# Nanobody mutations against a bacterial DUF7689 domain

The binder covered a surface made of strands, a short helix and the adjoining loops of a bacterial DUF7689 domain-containing protein. Exposed methionines and other nonpolar side chains lay there among acidic and basic ones.

Target sequence: MESLVEVFGGLDYEPCGNNGLESGFEKIALYERDGRFEHAALQTSTGRWRSKMGEGPVIEHPSPESLADGMYGNPTILMRRRRG

Starting nanobody: QVQLQESGGGLVEAGGSLRLSCLGSGLTLSDYAVGWFRQAPGKEREFVASINDRGTTTNYADSVKGRFTISRDNAKNTVYLQMSSLKPEDTAVYYCAGRRRGYNPVWGQGTQVTVSS

Predicted structure:
Amino acid sequence: MESLVEVFGGLDYEPCGNNGLESGFEKIALYERDGRFEHAALQTSTGRWRSKMGEGPVIEHPSPESLADGMYGNPTILMRRRRG
Amino acid sequence: QVQLQESGGGLVEAGGSLRLSCLGSGLTLSDYAVGWFRQAPGKEREFVASINDRGTTTNYADSVKGRFTISRDNAKNTVYLQMSSLKPEDTAVYYCAGRRRGYNPVWGQGTQVTVSS
Repeated sequence: MESLVEVFGGLDYEPCGNNGLESGFEKIALYERDGRFEHAALQTSTGRWRSKMGEGPVIEHPSPESLADGMYGNPTILMRRRRG
Repeated sequence: QVQLQESGGGLVEAGGSLRLSCLGSGLTLSDYAVGWFRQAPGKEREFVASINDRGTTTNYADSVKGRFTISRDNAKNTVYLQMSSLKPEDTAVYYCAGRRRGYNPVWGQGTQVTVSS
């Protein structure tokens, strides 16, 4: 997970402490299981979240916790960047 | 080949109840975390409910909390979605999907739920 945080840091993301919508920012939630990256969810402009599930459809969900301890493990890292 | 099959959809009046089933075929669902998702015409597919492989954690979209219950019966290789207090806004095609660690998700073909006012 630490190396993936560095990768997203190179894309101007920084860790953040909440999943709420912040004006001027876009957010991601990184899911892990057993310390390994499993999935990323993207925050939409309405504060809801989108996940692409394999080769299947993009699905919308209210929060990163919607998918917690499930198909992709847990959303353990939140990151944000300035919307460009 | 379809490995998940939804059933139990139909037409129901507002305030009514339905139970959806997600049957595994050619796979052992007890190895899978399973979720229910729904899609209304012209809208994105959205999360409804999930249950982990052990059956110890469930999650629900806020719009269905208190009305819908996800459960699993591993002896029948089936996951259920019990829907109560149905509203017209619950009208959608309902899909189940399952994921086993290390593999891509598998999706069912969907079952239509129509809630009339």

All structures were computed, so every effect on binding is a prediction rather than a measurement. Numbering is sequential along each chain, not by an antibody scheme. Each variant was made by mutating the reference, the best binder up to that point, and was compared with it.

## Gly35→Ala and Asn59→Ser

When Gly35→Ala and Asn59→Ser were introduced, predicted binding was impaired. Ala35 in CDR1, like glycine, only grazed target Met71. Ser59 in CDR2 still lay against target Ser66 but lost the hydrogen bond to the target's Ala68 backbone, perhaps for lack of reach.

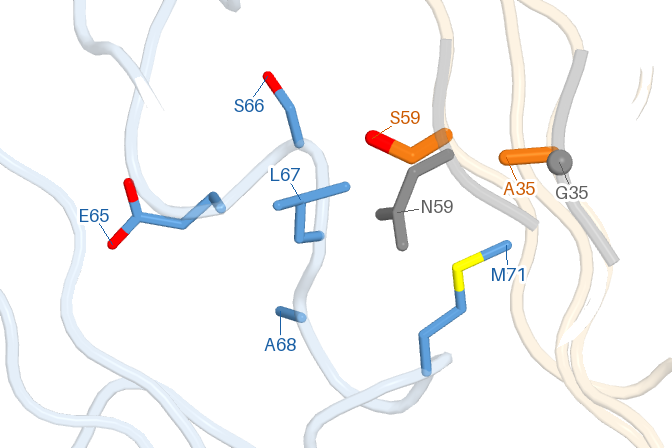
Gly35→Ala and Asn59→Ser near target Ser66, Ala68 and Met71, with old side chains gray, new ones orange and target residues blue. Throughout, dashed lines are the polar contacts of just the one model drawn; the text goes by what most predictions agree on, which may be fewer bonds.

## Arg54→Gln and Asn59→Ser

With Arg54→Gln and Asn59→Ser, the modelled association deteriorated sharply, and no reliable pose emerged. Ser59 had been less damaging in the previous variant, which cast suspicion on Gln54. However, Arg54 in CDR2 had made no consistent target contact, so the contacts left this unexplained.

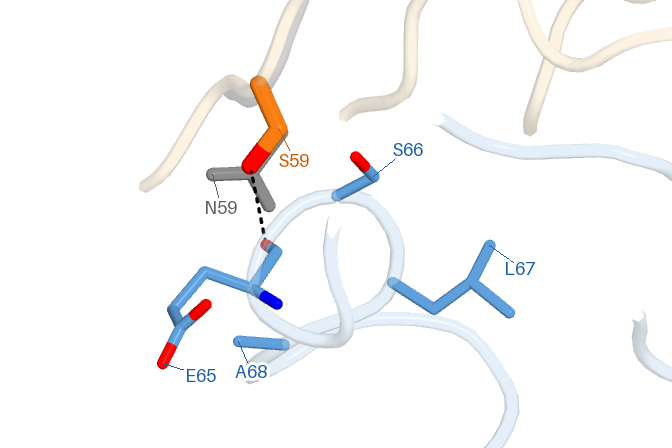
Asn59→Ser beside target Glu65, Ser66, Leu67 and Ala68.

## Ser50→Arg and Ala97→Thr

The verdict on Ser50→Arg and Ala97→Thr was essentially unchanged predicted binding. In CDR2, Ser50 had only brushed target Ser66, whereas arginine hydrogen-bonded to the backbone of target Glu65, Ser66, Ala68 and Asp69. Thr97 in CDR3 made only light contact. The gains may have been offset by losses, including binder Asn52's hydrogen bond to target Asp69. The reference stayed.

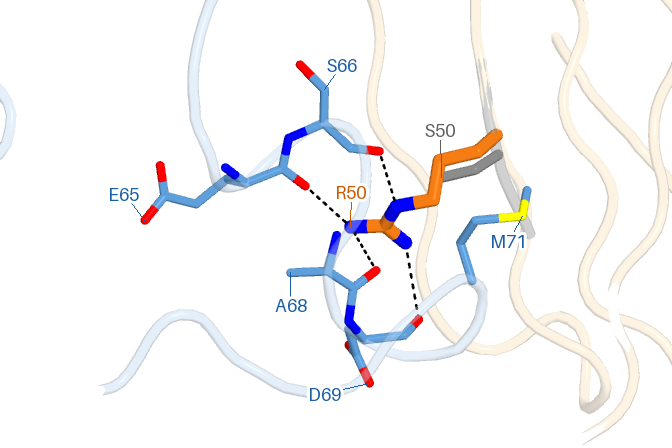
Ser50→Arg with target Glu65, Ser66, Ala68 and Asp69.

## Asn52→Gly

Introducing Asn52→Gly greatly impaired predicted binding and left the pose uncertain. Glycine removed the CDR2 amide that had hydrogen-bonded to target Asp69. Since the previous variant had tolerated losing that bond, the asparagine may also have supported the loop's shape.

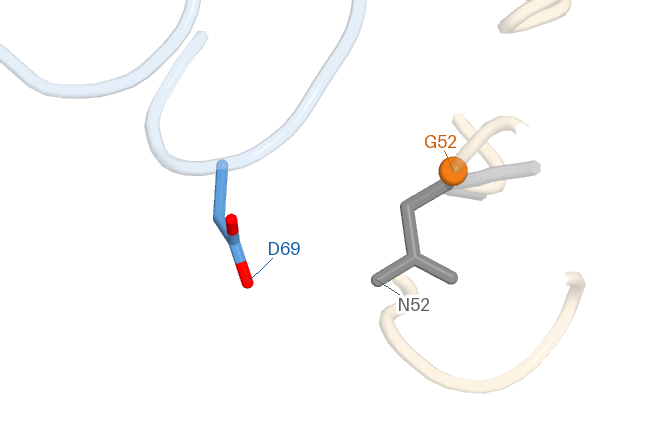
Asn52→Gly next to target Asp69.

## Ser50→Thr

With Ser50→Thr, the modelled association improved, and this variant became the reference. Threonine kept the light contact with target Ser66 and also reached target Leu67. Its extra methyl group plausibly began to fill a nonpolar gap, though the change in contacts was small.

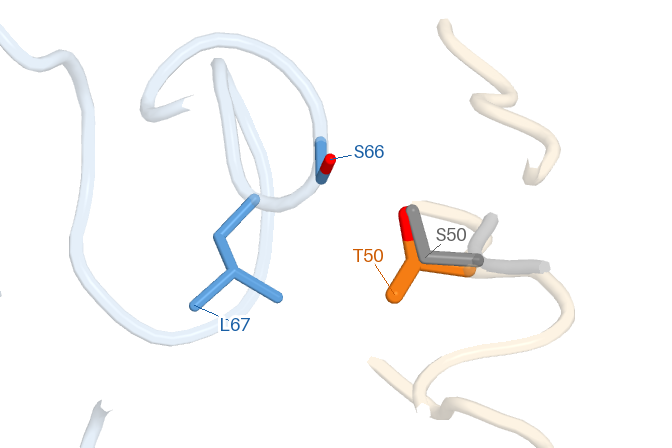
Ser50→Thr beside target Ser66 and Leu67.

## Gly35→Ile and Thr50→Leu

The verdict on Gly35→Ile and Thr50→Leu was improved predicted binding, and both were carried forward. Where glycine had scarcely met target Met71, Ile35 nestled against it and target Met53. Leu50 replaced glancing contacts with packing against target Leu67 and Gly70. Burying more nonpolar surface probably helped, although neither mutation was tested alone.

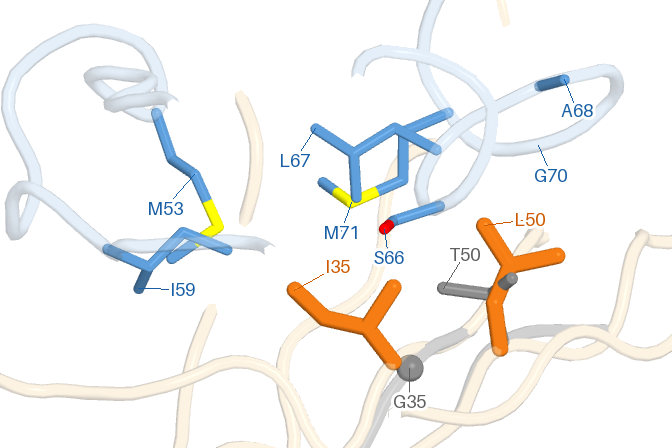
Gly35→Ile and Thr50→Leu among target Met53, Leu67, Gly70 and Met71.

## Asn52→Phe and Asn59→Phe

When Asn52→Phe and Asn59→Phe were introduced, predicted binding fell steeply, with no dependable pose. Asn52 had hydrogen-bonded to target Asp69, and Asn59 to the backbone of target Glu65, Ser66 and Ala68. Phenyl rings could replace none of these bonds and may have crowded this polar edge.

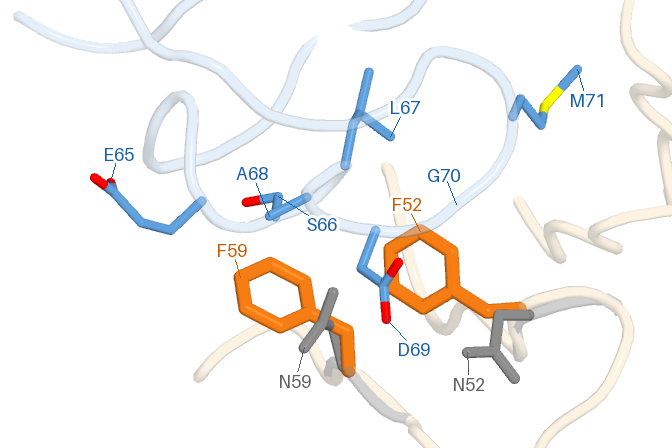
Asn52→Phe and Asn59→Phe overlaid on the reference pose, along target Glu65 to Met71.

## Leu50→Ile and Arg99→Gly

With Leu50→Ile and Arg99→Gly, the modelled association deteriorated. Ile50 kept target Gly70 but lost target Leu67. In CDR3, Arg99 had formed a salt bridge with target Glu38, bonded to the target's Met71 backbone and lain against Met71 and Tyr72. Glycine retained only a faint Met71 contact. Either loss could have contributed.

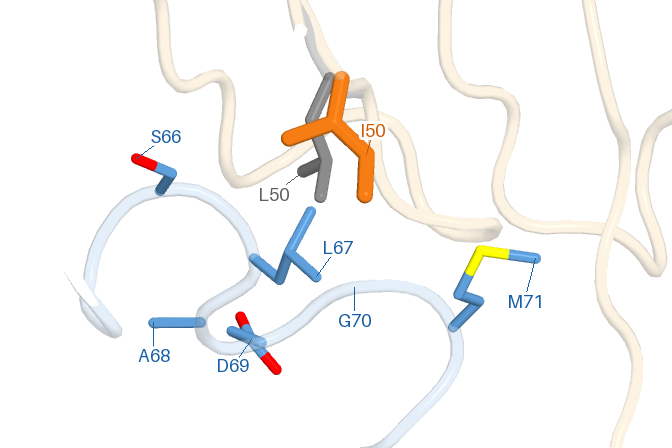
Leu50→Ile near target Leu67, Gly70 and Met71.

## Arg99→Tyr

The verdict on Arg99→Tyr was greatly reduced predicted binding. The pose shifted, leaving Tyr99 just grazing target Phe37 and pulling binder Ile35 off both target methionines. A rigid, neutral ring apparently fitted poorly where the flexible arginine had met target Glu38, Met71 and Tyr72.

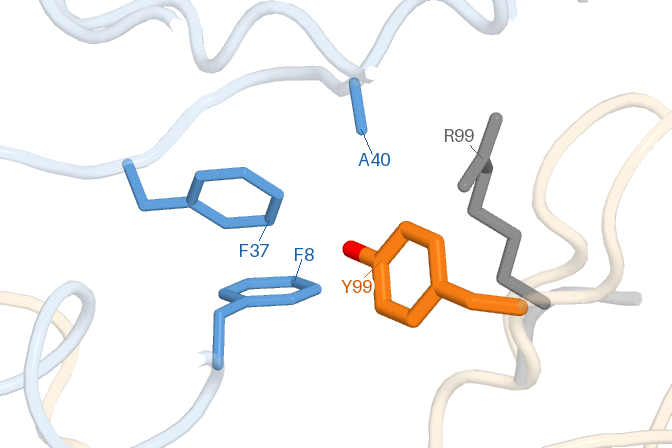
Arg99→Tyr with target Phe8, Phe37 and Ala40, the reference binder overlaid on the variant's pose.

## Ala33→Gln

Introducing Ala33→Gln severely impaired predicted binding, and the binder could not be placed with confidence. This CDR1 alanine had sat against target Gly70 and Met71, where there was probably no room for a longer, polar side chain.

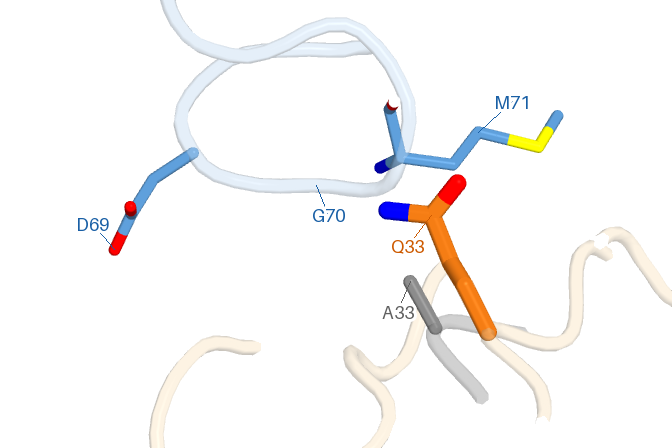
Ala33→Gln facing target Asp69, Gly70 and Met71.

## Arg101→Tyr and Pro105→Leu

With Arg101→Tyr and Pro105→Leu, both in CDR3, the modelled association weakened. Tyr101 gained hydrogen bonds to the backbone of target Gly70 and Gly73 but gave up the salt bridge to target Asp34. Leu105 kept target Met53 and traded target Gly54 for Met71. Binder Ile35, Phe37 and Ala97 all lost their packing on Met53, which may have outweighed the gains.

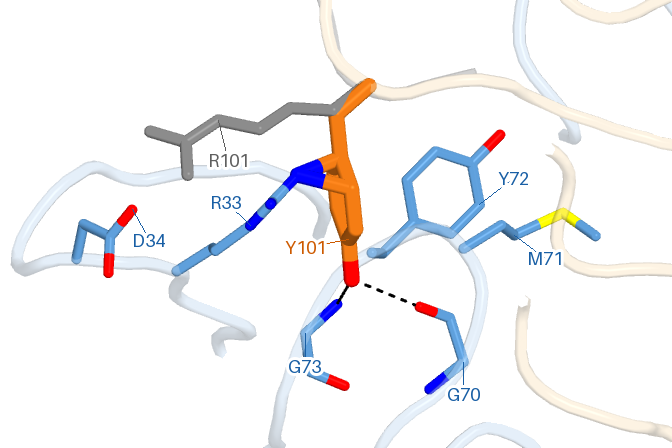
Arg101→Tyr among target Arg33, Asp34, Gly70, Met71 and Gly73.

## Leu50→Ser and Arg99→Lys

The verdict on Leu50→Ser and Arg99→Lys was reduced predicted binding. Ser50 exchanged leucine's nonpolar contacts for a hydrogen bond to the target's Ser66 backbone. Lys99 still lay along target Met71 and Tyr72 but, despite its charge, lost the Glu38 salt bridge and the backbone hydrogen bond. The two effects could not be separated.

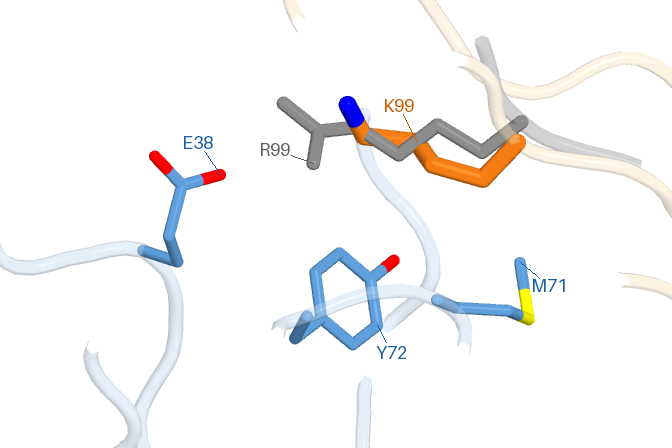
Arg99→Lys with target Glu38, Met71 and Tyr72.

## Ala97→Tyr

When Ala97→Tyr was introduced, predicted binding was impaired. Alanine had rested on target Met53; tyrosine also bonded to its backbone and reached target Pro57 and Met71. Yet binder Ile35 and Phe37 lost their packing on Met53, suggesting that the ring made its contacts at its neighbors' expense.

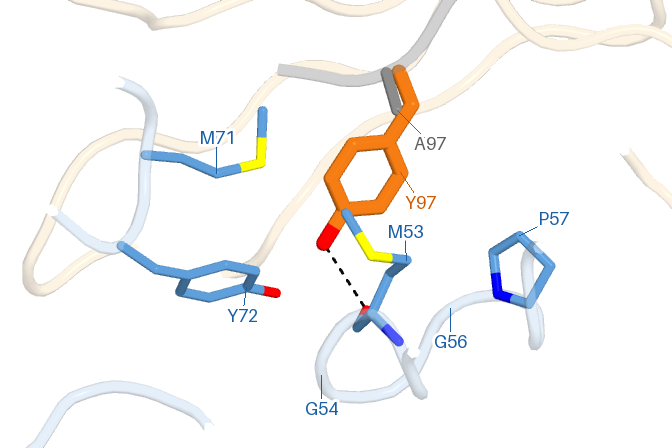
Ala97→Tyr among target Met53, Pro57 and Met71.

## Ala97→Ile and Arg99→Ser

With Ala97→Ile and Arg99→Ser, the modelled association roughly held, and the reference stayed. Ile97 added contact with target Pro57, although binder Ile35 and Phe37 again came away from target Met53. Ser99 kept only the packing on target Met71, while binder Arg101 took up the salt bridge to target Glu38. Arg99 was thus replaceable in this setting, possibly through compensation.

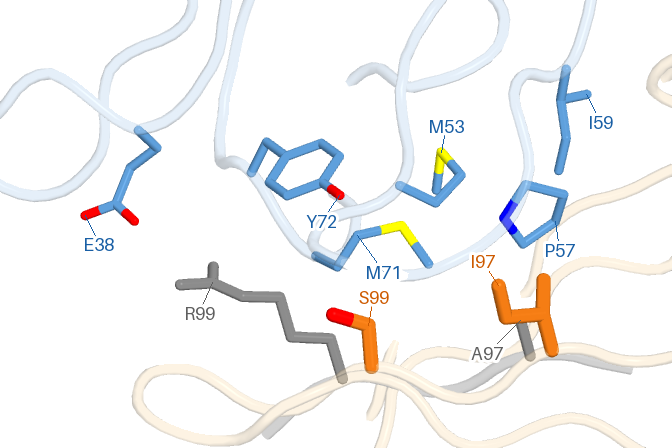
Ala97→Ile and Arg99→Ser with target Glu38, Met53, Pro57, Met71 and Tyr72.

## Thr57→Val and Arg99→Tyr

The verdict on Thr57→Val and Arg99→Tyr was far weaker predicted binding. Val57 in CDR2 still touched target Asp69 but had no hydroxyl to bond with it. Tyr99 lay against target Met71 and Tyr72, while binder Ala33 lost target Gly70 and binder Ile35 lost target Met53. Binder Arg101 again reached target Glu38, so that bridge was no guarantee of rescue. Tyr99 had been very costly alone, leaving valine's share unknown.

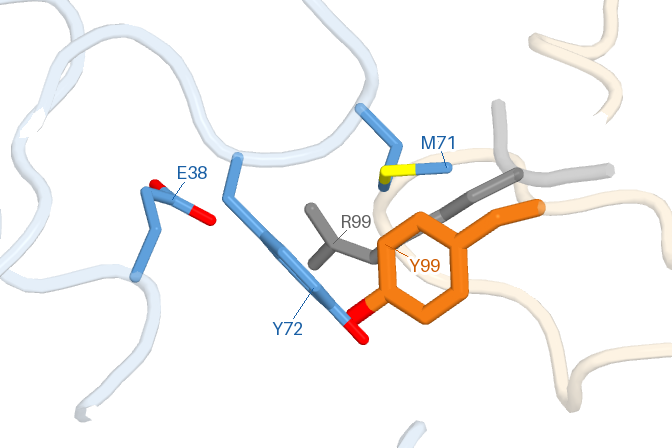
Arg99→Tyr beside target Glu38, Met71 and Tyr72.

## Asn52→Leu

Introducing Asn52→Leu greatly impaired predicted binding and gave no trustworthy pose. Leucine is close to asparagine in size but cannot hydrogen-bond to target Asp69 or to its own loop, suggesting that this position needed polarity as well as fit.

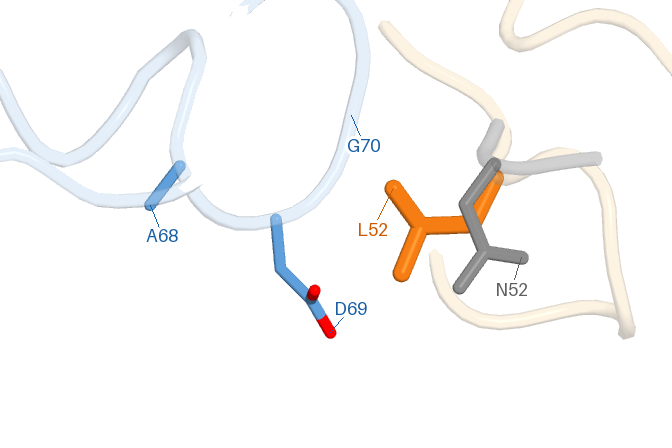
Asn52→Leu near target Ala68, Asp69 and Gly70.

## Arg54→Glu and Ala97→Asn

With Arg54→Glu and Ala97→Asn, the modelled association deteriorated sharply, and the pose was unresolved. In this reference Arg54 formed a salt bridge with target Asp69, which glutamate would be expected to repel. Asn97 put a polar amide where alanine had met target Met53. Either could have been responsible.

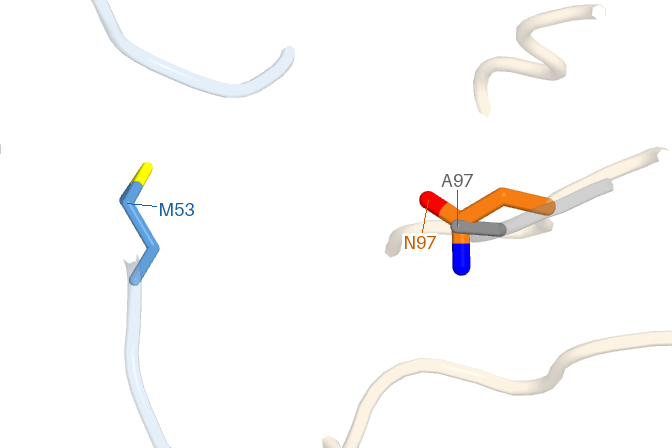
Ala97→Asn next to target Met53.

## The final design

The best design carried Gly35→Ile and Ser50→Leu, the latter reached by way of threonine. It was predicted to bind better than the starting nanobody, with a confidently modelled interface.

Final sequence: QVQLQESGGGLVEAGGSLRLSCLGSGLTLSDYAVIWFRQAPGKEREFVALINDRGTTTNYADSVKGRFTISRDNAKNTVYLQMSSLKPEDTAVYYCAGRRRGYNPVWGQGTQVTVSS

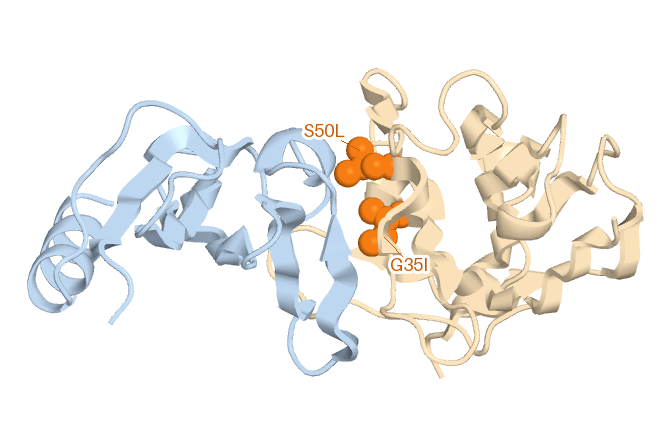
The whole final complex, with the target pale blue, the binder pale orange and side chains that differ from the start as orange spheres.

## What the target wants from a binder

The predictions favored a nonpolar center, with binder Ile35 on target Met53 and Met71 and binder Leu50 on target Leu67 and Gly70. Binder Ala33 appeared to need to stay small. Position 97 suited alanine and tolerated threonine or isoleucine in paired mutations, but not tyrosine. Framework Phe37, Arg45, Phe47 and Trp107 were never varied; they covered the target from Met53 to Leu67, with Arg45 and Phe47 making backbone hydrogen bonds to target Glu60.

Around target Asp69, the predictions favored polar CDR2 side chains. The evidence was strongest for Asn52, where every replacement cost the binder its pose. Arg54, Thr57 and Asn59 also seemed worth keeping, though each was changed only in pairs. In CDR3, Arg99 and Arg101 paired with target Glu38 and Asp34, and Pro105 rested on target Met53.

The models argued against tyrosine at binder position 99, nonpolar side chains at 52, and added bulk that displaced neighbors from target Met53, however many new contacts it made.